# Interface swaps in a nanobody against a bacterial DUF3224 domain-containing protein

Target, a bacterial DUF3224 domain-containing protein: MSVRTMAILTIFCLSTWLTASAESGKETNMNTAQSQTEPRTRAKAKITVQNSEAKPYDQTVSPALVEIRLSETFTGGIDGESPVRALQVLRDDKSACLVSAQRFSGKLGGRQGTFVLQGSETVENGKIKATWFVIPGSGTSDLSGLRGEGGFDGDFGKGSDGWLDYWFE

Starting nanobody, numbered sequentially along the chain: EVQLVESGGGLVKPGGSLRLSCAASGFTLSKYLSFWFRQAPGKEREFVSAIYTDGSTEYADSVKGRFTISRDNAKNSLYLQMNSLRAEDTAVYYCVTLIVQHRYAVAYWGQGTLVTVSS

The predicted pose of the binder on its target:
Amino acid sequence: MSVRTMAILTIFCLSTWLTASAESGKETNMNTAQSQTEPRTRAKAKITVQNSEAKPYDQTVSPALVEIRLSETFTGGIDGESPVRALQVLRDDKSACLVSAQRFSGKLGGRQGTFVLQGSETVENGKIKATWFVIPGSGTSDLSGLRGEGGFDGDFGKGSDGWLDYWFE
Amino acid sequence: EVQLVESGGGLVKPGGSLRLSCAASGFTLSKYLSFWFRQAPGKEREFVSAIYTDGSTEYADSVKGRFTISRDNAKNSLYLQMNSLRAEDTAVYYCVTLIVQHRYAVAYWGQGTLVTVSS
């Protein structure tokens, strides 16, 4: 049995800083379990948004539902381009909660290839907090077998800082 | 600071016309999707019209052929020309812009302007 109980950490709206900590009463890591761990490498990048657009797909009543379409450029240890699709419930209190999928193309730690990230994002008081993970099996070329998890954060109106802790199977 | 300020509401008889204006400041209006929404007393806010960044438009079925949304980029302003007004068009009308930065949209709403259609 794998001791990699990767709870797919999805940060929903309303779960403020209720990440694994807020759920810790239910997910406490109270044991010193012996486990096999893969060595992990952290890659970091600056992320800038190119060409963003919101397209409502249900706006008959409030709150509206929108699809966000954008492209991201990654610079750094993750270096390349990534088209993004996200789904957002549009609230009038300037908070945000959305889920996303995106294919990255470029280099990760010097390895050329592609992979898919699935993400969750919350925004409160202009602060962006997000998690993402590599969809298992999505890596191509020199990234075949890629696994990883990470996130990004930033401030509204500015670029984001992202990271991926990755390994290969 | 992002602001949207509506004007042009008032009392009008059925069959009449009004032109609503929305002055935007703190951002470039043409970069984002903008809407008119309205809310009648005791009702939910409802979609009226949209103008997309490429200039294409969309209308609720209840206003098609009577209302026209437009944008003046030089004045950074959004407009709603309302013709053939009916009693059921009575509502507070809101200008709304979706500003997208990073990976999410924020809806900015004006304070609204009241339109009353009454004999």
């Amino acid at each position: 049995m794998s001791v990699r109980t990767m709870a797919i950490l999805t940060i929903f709206c309303l779960s403020t800083w209720l990440t694994a900590s807020a759920e810790s009463g239910k997910e406490t890591n109270m044991n010193t379990a012996q486990s096999q761990t893969e060595p992990r490498t952290r890659a970091k990048a600056k992320i800038t948004v190119q060409n963003s657009e919101a397209k409502p797909y249900d706006q008959t009543v409030s709150p509206a539902l929108v699809e966000i379409r954008l492209s991201e450029t990654f610079t750094g240890g993750i270096d390349g381009e990534s088209p993004v699709r996200a789904l957002q419930v549009l609230r009038d209190d300037k908070s945000a909660c959305l889920v996303s999928a995106q294919r990255f193309s470029g280099k990760l730690g010097g390895r050329q290839g592609t992979f898919v990230l699935q993400g969750s994002e919350t925004v409160e008081n202009g602060k962006i907090k997000a998690t993402w993970f590599v969809i298992p099996g999505s890596g191509t070329s020199d990234l075949s077998g890629l696994r990883g998890e990470g996130g990004f954060d930033g401030d509204f109106g500015k670029g984001s800082d992202g990271w991926l802790d990755y390994w290969f199977e | 600071e992002v602001q949207l300020v509506e004007s042009g509401g008032g009392l009008v008889k059925p069959g009449g016309s009004l032109r609503l204006s929305c002055a935007a400041s703190g951002f470039t209006l043409s970069k984002y999707l903008s809407f008119w929404f309205r809310q009648a007393p005791g009702k939910e806010r409802e979609f009226v019209s949209a103008i997309y960044t490429d200039g294409s438009t969309e209308y609720a079925d209840s206003v098609k052929g009577r209302f026209t949304i437009s944008r003046d980029n030089a004045k950074n302003s959004l407009y709603l020309q309302m013709n053939s007004l009916r009693a059921e068009d009575t509502a507070v009308y809101y200008c709304v812009t979706l500003i997208v930065q990073h990976r999410y949209a924020v809806a900015y709403w004006g304070q609204g302007t009241l339109v009353t259609v009454s004999s």

All structures and binding outcomes here are computed predictions, not measurements.

1. E58R/Y104F is predicted to leave binding about the same. In the nanobody's CDR2, E58 only grazes target Q59, and R58 finds no lasting partner. In CDR3, F104 keeps the tyrosine's contacts with target A96, L98, V123, I128 and F156, suggesting that this hydrophobic patch needs the ring more than the hydroxyl. The start remains the running best.

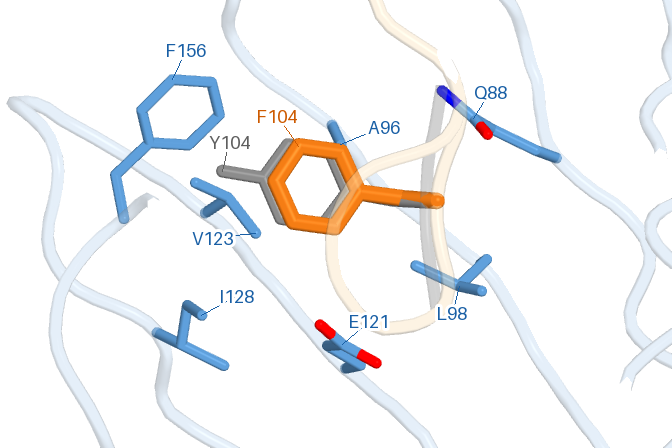
Y104F among target A96, L98, V123, I128 and F156, with the old side chain gray, the new one orange and target residues blue. The close-ups each come from a single predicted structure, whose polar contacts are dashed; the discussion ignores those that don't recur across predictions.

2. R103L/Y104E is predicted to weaken binding sharply and is dropped. R103 forms salt bridges with target E72 and E121 and hydrogen bonds with target S100 and Q102, which leucine cannot do. Glutamate at 104 would bring a charge into the hydrophobic patch. The variant cannot be placed reliably, so either cost is an inference.

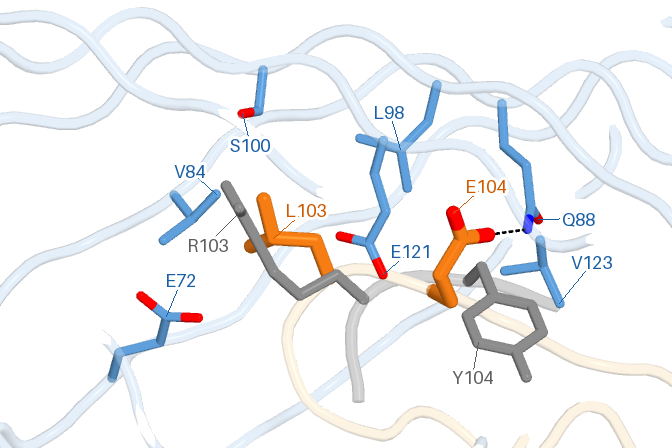
R103L/Y104E with target E72, L98, S100, E121 and V123.

3. R103K/Y104F/Y108R is expected to reduce affinity, so the start stays. K103 keeps the salt bridges but loses the hydrogen bond to target S100. F104 shifts away from target I128 and F156, and R108 gives up the tyrosine's contact with target K94. Any of these could contribute.

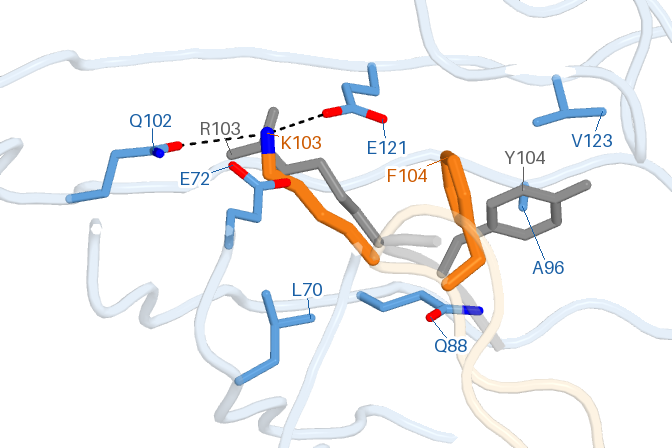
R103K/Y104F with target L70, E72, Q102, E121 and V123.

4. Y104F/A105S is predicted to bind worse and is set aside. S105 keeps alanine's backbone hydrogen bond to target Q88 and adds one from its side chain, while F104 loses target F156. Since Y104F is tolerated in round 1, suspicion falls on the larger, more polar serine.

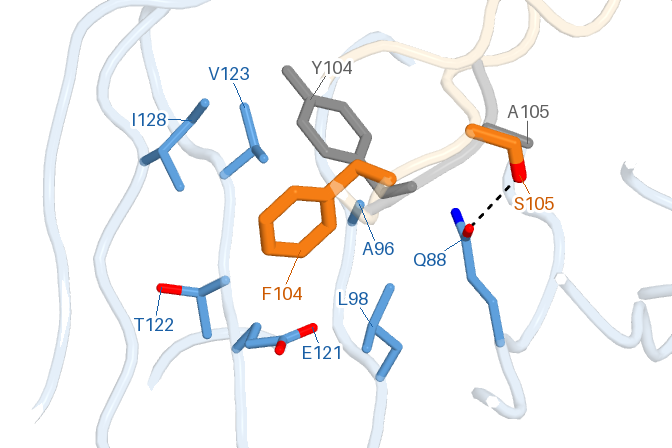
Y104F/A105S with target Q88, A96, L98 and V123.

5. With E58H/Q101N/H102Y, expected affinity hardly moves, and the running best is unchanged. H58 has no stable partner, and N101 lies against target F156 as glutamine does. Y102 loses histidine's hydrogen bonds to the target backbone at D155 and K158 but reaches V49, possibly an even trade.

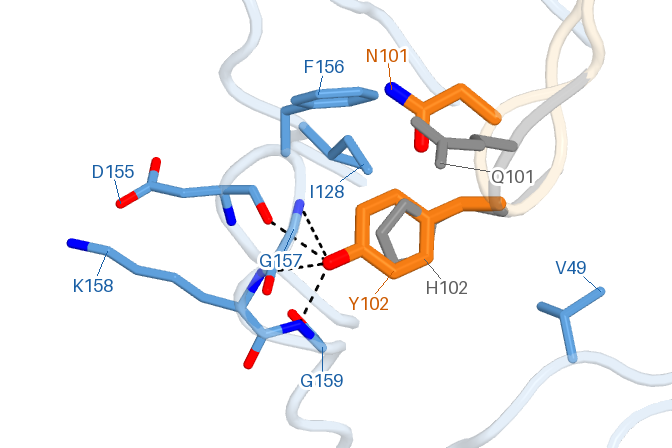
Q101N/H102Y with target V49, I128, D155, F156 and K158.

6. V100Y/H102Q is predicted to bind about as well as the start and is not kept. Y100 covers the same target stretch as valine, S52 to A54, so its bulk finds no new partner. The glutamine at 102 loses histidine's packing but hydrogen bonds to the target's K158 backbone and, through its own backbone, to target S52.

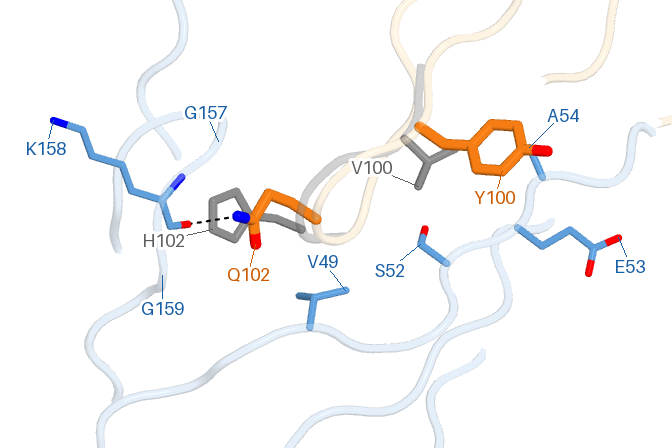
V100Y/H102Q with target S52, E53, A54 and K158.

7. R103Y/Y104S is predicted to destabilize the complex and is discarded. No trustworthy binding geometry emerges. The swaps remove both the charge facing target E72 and E121 and the ring lying on target L98 and V123, and their effects cannot be separated.

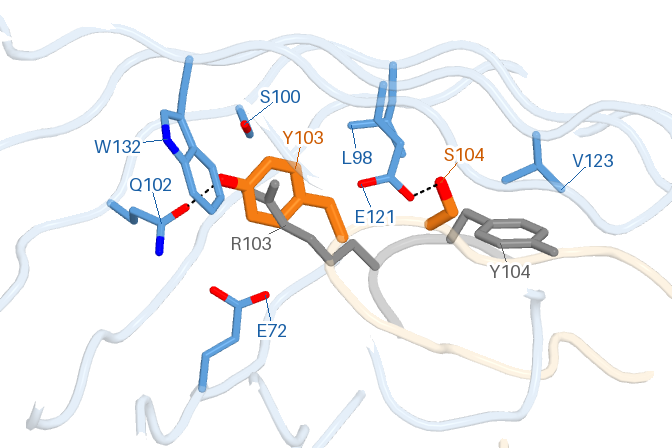
R103Y/Y104S with target E72, L98, E121 and V123.

8. K31R/Q101E/H102N makes little difference to predicted binding, and the start holds. In CDR1, R31 just brushes target S52, while E101 in CDR3 adds contact with target G157. N102 hydrogen bonds to target S160 and the backbone of G157 and G159. The nanobody's R103 loses its salt bridge to target E121, which may offset any gain.

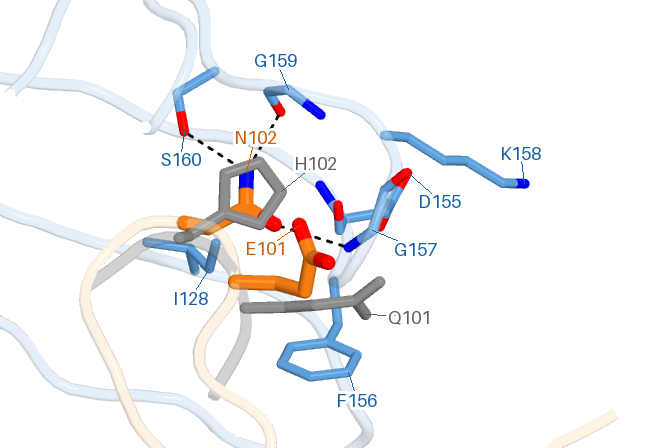
Q101E/H102N with target F156, G157, G159 and S160.

9. L33A/H102W is predicted to strengthen binding and becomes the running best. W102 trades histidine's hydrogen bonds for packing that extends to target V49, F152 and S160. In CDR1, A33 loses leucine's contact with target P56, but the nanobody's L98 takes it up, and its Y52 meets target K55. Burial of the large indole is a plausible cause, though neither swap is tested alone.

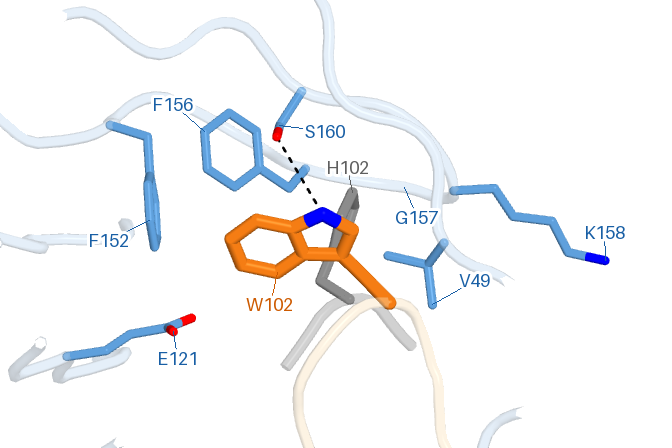
H102W with target V49, F152, G157, K158 and S160.

10. F35R/A105K is expected to reduce affinity greatly and is not carried forward. In the running best, F35 rests on target P56, and A105 holds its backbone against target Q88. Long, charged side chains may fit poorly in either place, but the variant yields no dependable structure to check.

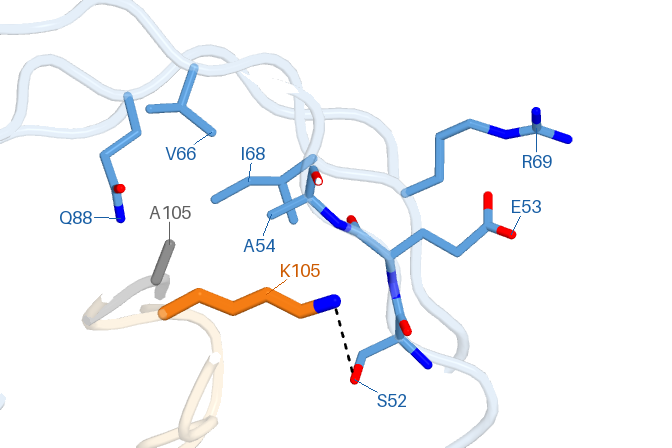
A105K with target S52, E53, A54, I68 and Q88.

11. T53R/W102N/V106N is expected to enhance affinity and takes over as the running best. In CDR2, R53 keeps threonine's contact with target E53 and also reaches N51. N102 replaces tryptophan's broad packing with hydrogen bonds to target S160 and the backbone of D155, G157 and G159, and N106 gains contact with target F156. A small amide seems suited to this glycine-rich loop, although N102 also appears in the neutral round 8, so the credit stays with the combination.

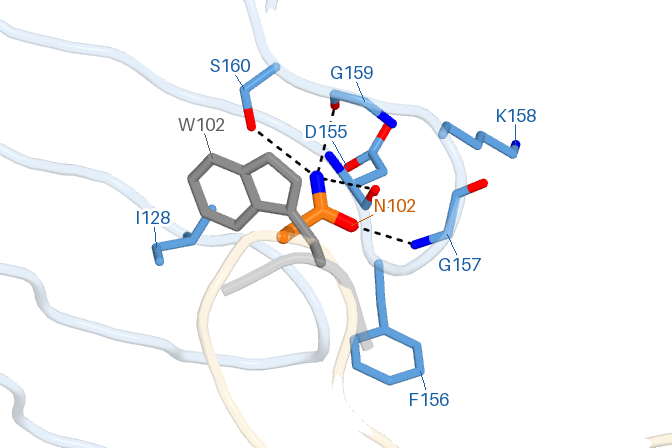
W102N with target D155, F156, G157, G159 and S160.

12. A105F/A107L is predicted to bind far worse, leaving the running best in place. F105 adds contacts with target S52, E53, A54 and I68, and L107 sits more firmly on target L90. However, the nanobody's V100 loses its backbone hydrogen bond to target S52, and its A33 and F47 lose contacts too. The phenyl ring may crowd the surface that V100 uses.

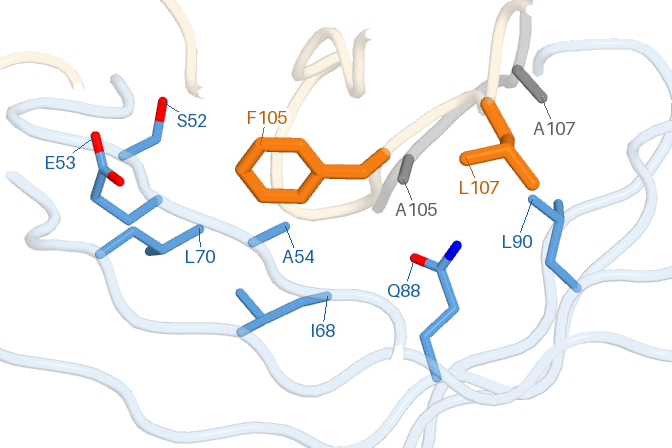
A105F/A107L with target S52, E53, A54, I68 and L90.

13. R53Y/R103Y/Y104Q is predicted to destabilize the complex severely and is dropped. It removes the arginines facing target E53 and the E72/E121 pair, and no reliable placement results. As in rounds 2 and 7, position 104 loses its ring while 103 loses its charge, a likely shared cause.

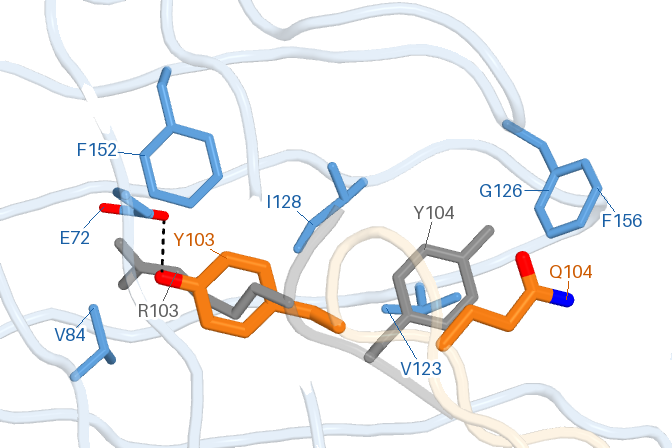
R103Y/Y104Q with target E72, V123, I128, F152 and F156.

14. F35M/R103I leaves predicted affinity roughly level and is not adopted. M35 only skims target P56, where phenylalanine sits closely. I103 gives up arginine's salt bridges and hydrogen bonds but keeps target L70 and F152 and adds V84 and A86. Hydrophobic packing can apparently stand in for charge here, which points toward the lost 104 ring in rounds 2, 7 and 13.

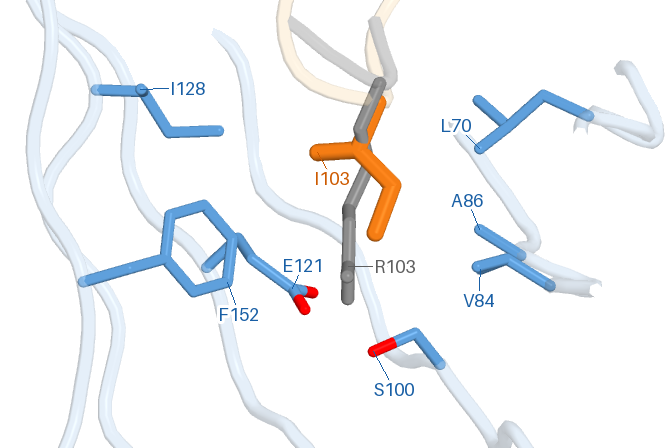
R103I with target L70, V84, A86, E121 and F152.

15. R103K/N106V is predicted to stabilize the complex and becomes the running best. K103 keeps the salt bridges to target E72 and E121, loses the hydrogen bond to S100 and gains contact with V84. The restored V106 touches target F156, as asparagine does. These small differences do not clearly explain the gain, and R103K is also part of the losing set in round 3, so context probably matters.

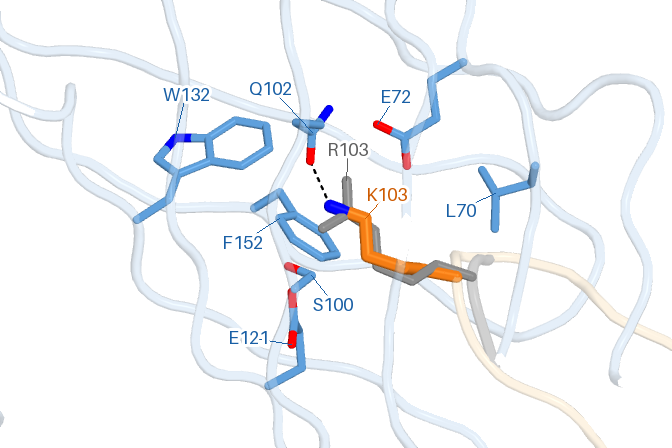
R103K with target L70, E72, Q102, E121 and F152.

The overall best is the round 15 design, which carries L33A/T53R/H102N/R103K and is predicted to bind far better than the start, with a confidently modelled interface.

Its sequence: EVQLVESGGGLVKPGGSLRLSCAASGFTLSKYASFWFRQAPGKEREFVSAIYRDGSTEYADSVKGRFTISRDNAKNSLYLQMNSLRAEDTAVYYCVTLIVQNKYAVAYWGQGTLVTVSS

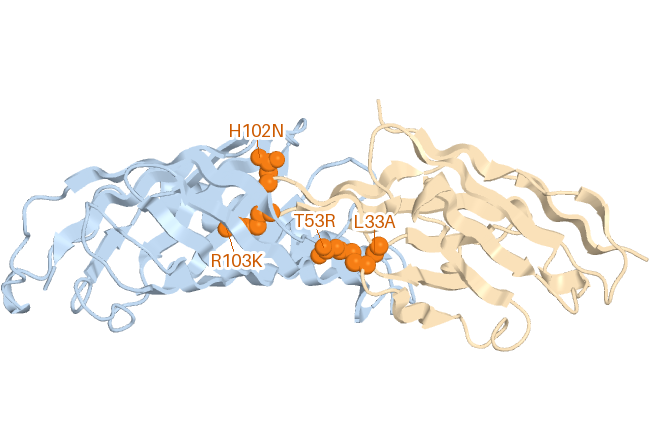
The whole final complex, with the target pale blue, the nanobody pale orange and side chains that differ from the start as orange spheres.

The predictions favor an interface carried mainly by CDR3. Nanobody position 104 does best with an aromatic ring against target L98, V123, I128 and F156. Position 103 suits lysine or arginine paired with target E72 and E121, though isoleucine is tolerated. Position 102 is permissive: improved designs use either tryptophan for packing or asparagine for hydrogen bonds to the target's D155 to S160 stretch. Support comes from the nanobody's V100, R53 and a small A33 along target N51 to A54, and from its Q101 and V106 on target F156.

The predictions disfavor variants with a polar, nonaromatic residue at 104 or anything larger than alanine at 105, although those swaps always come with others. As rounds 4 and 12 show, added contacts alone do not ensure better predicted binding.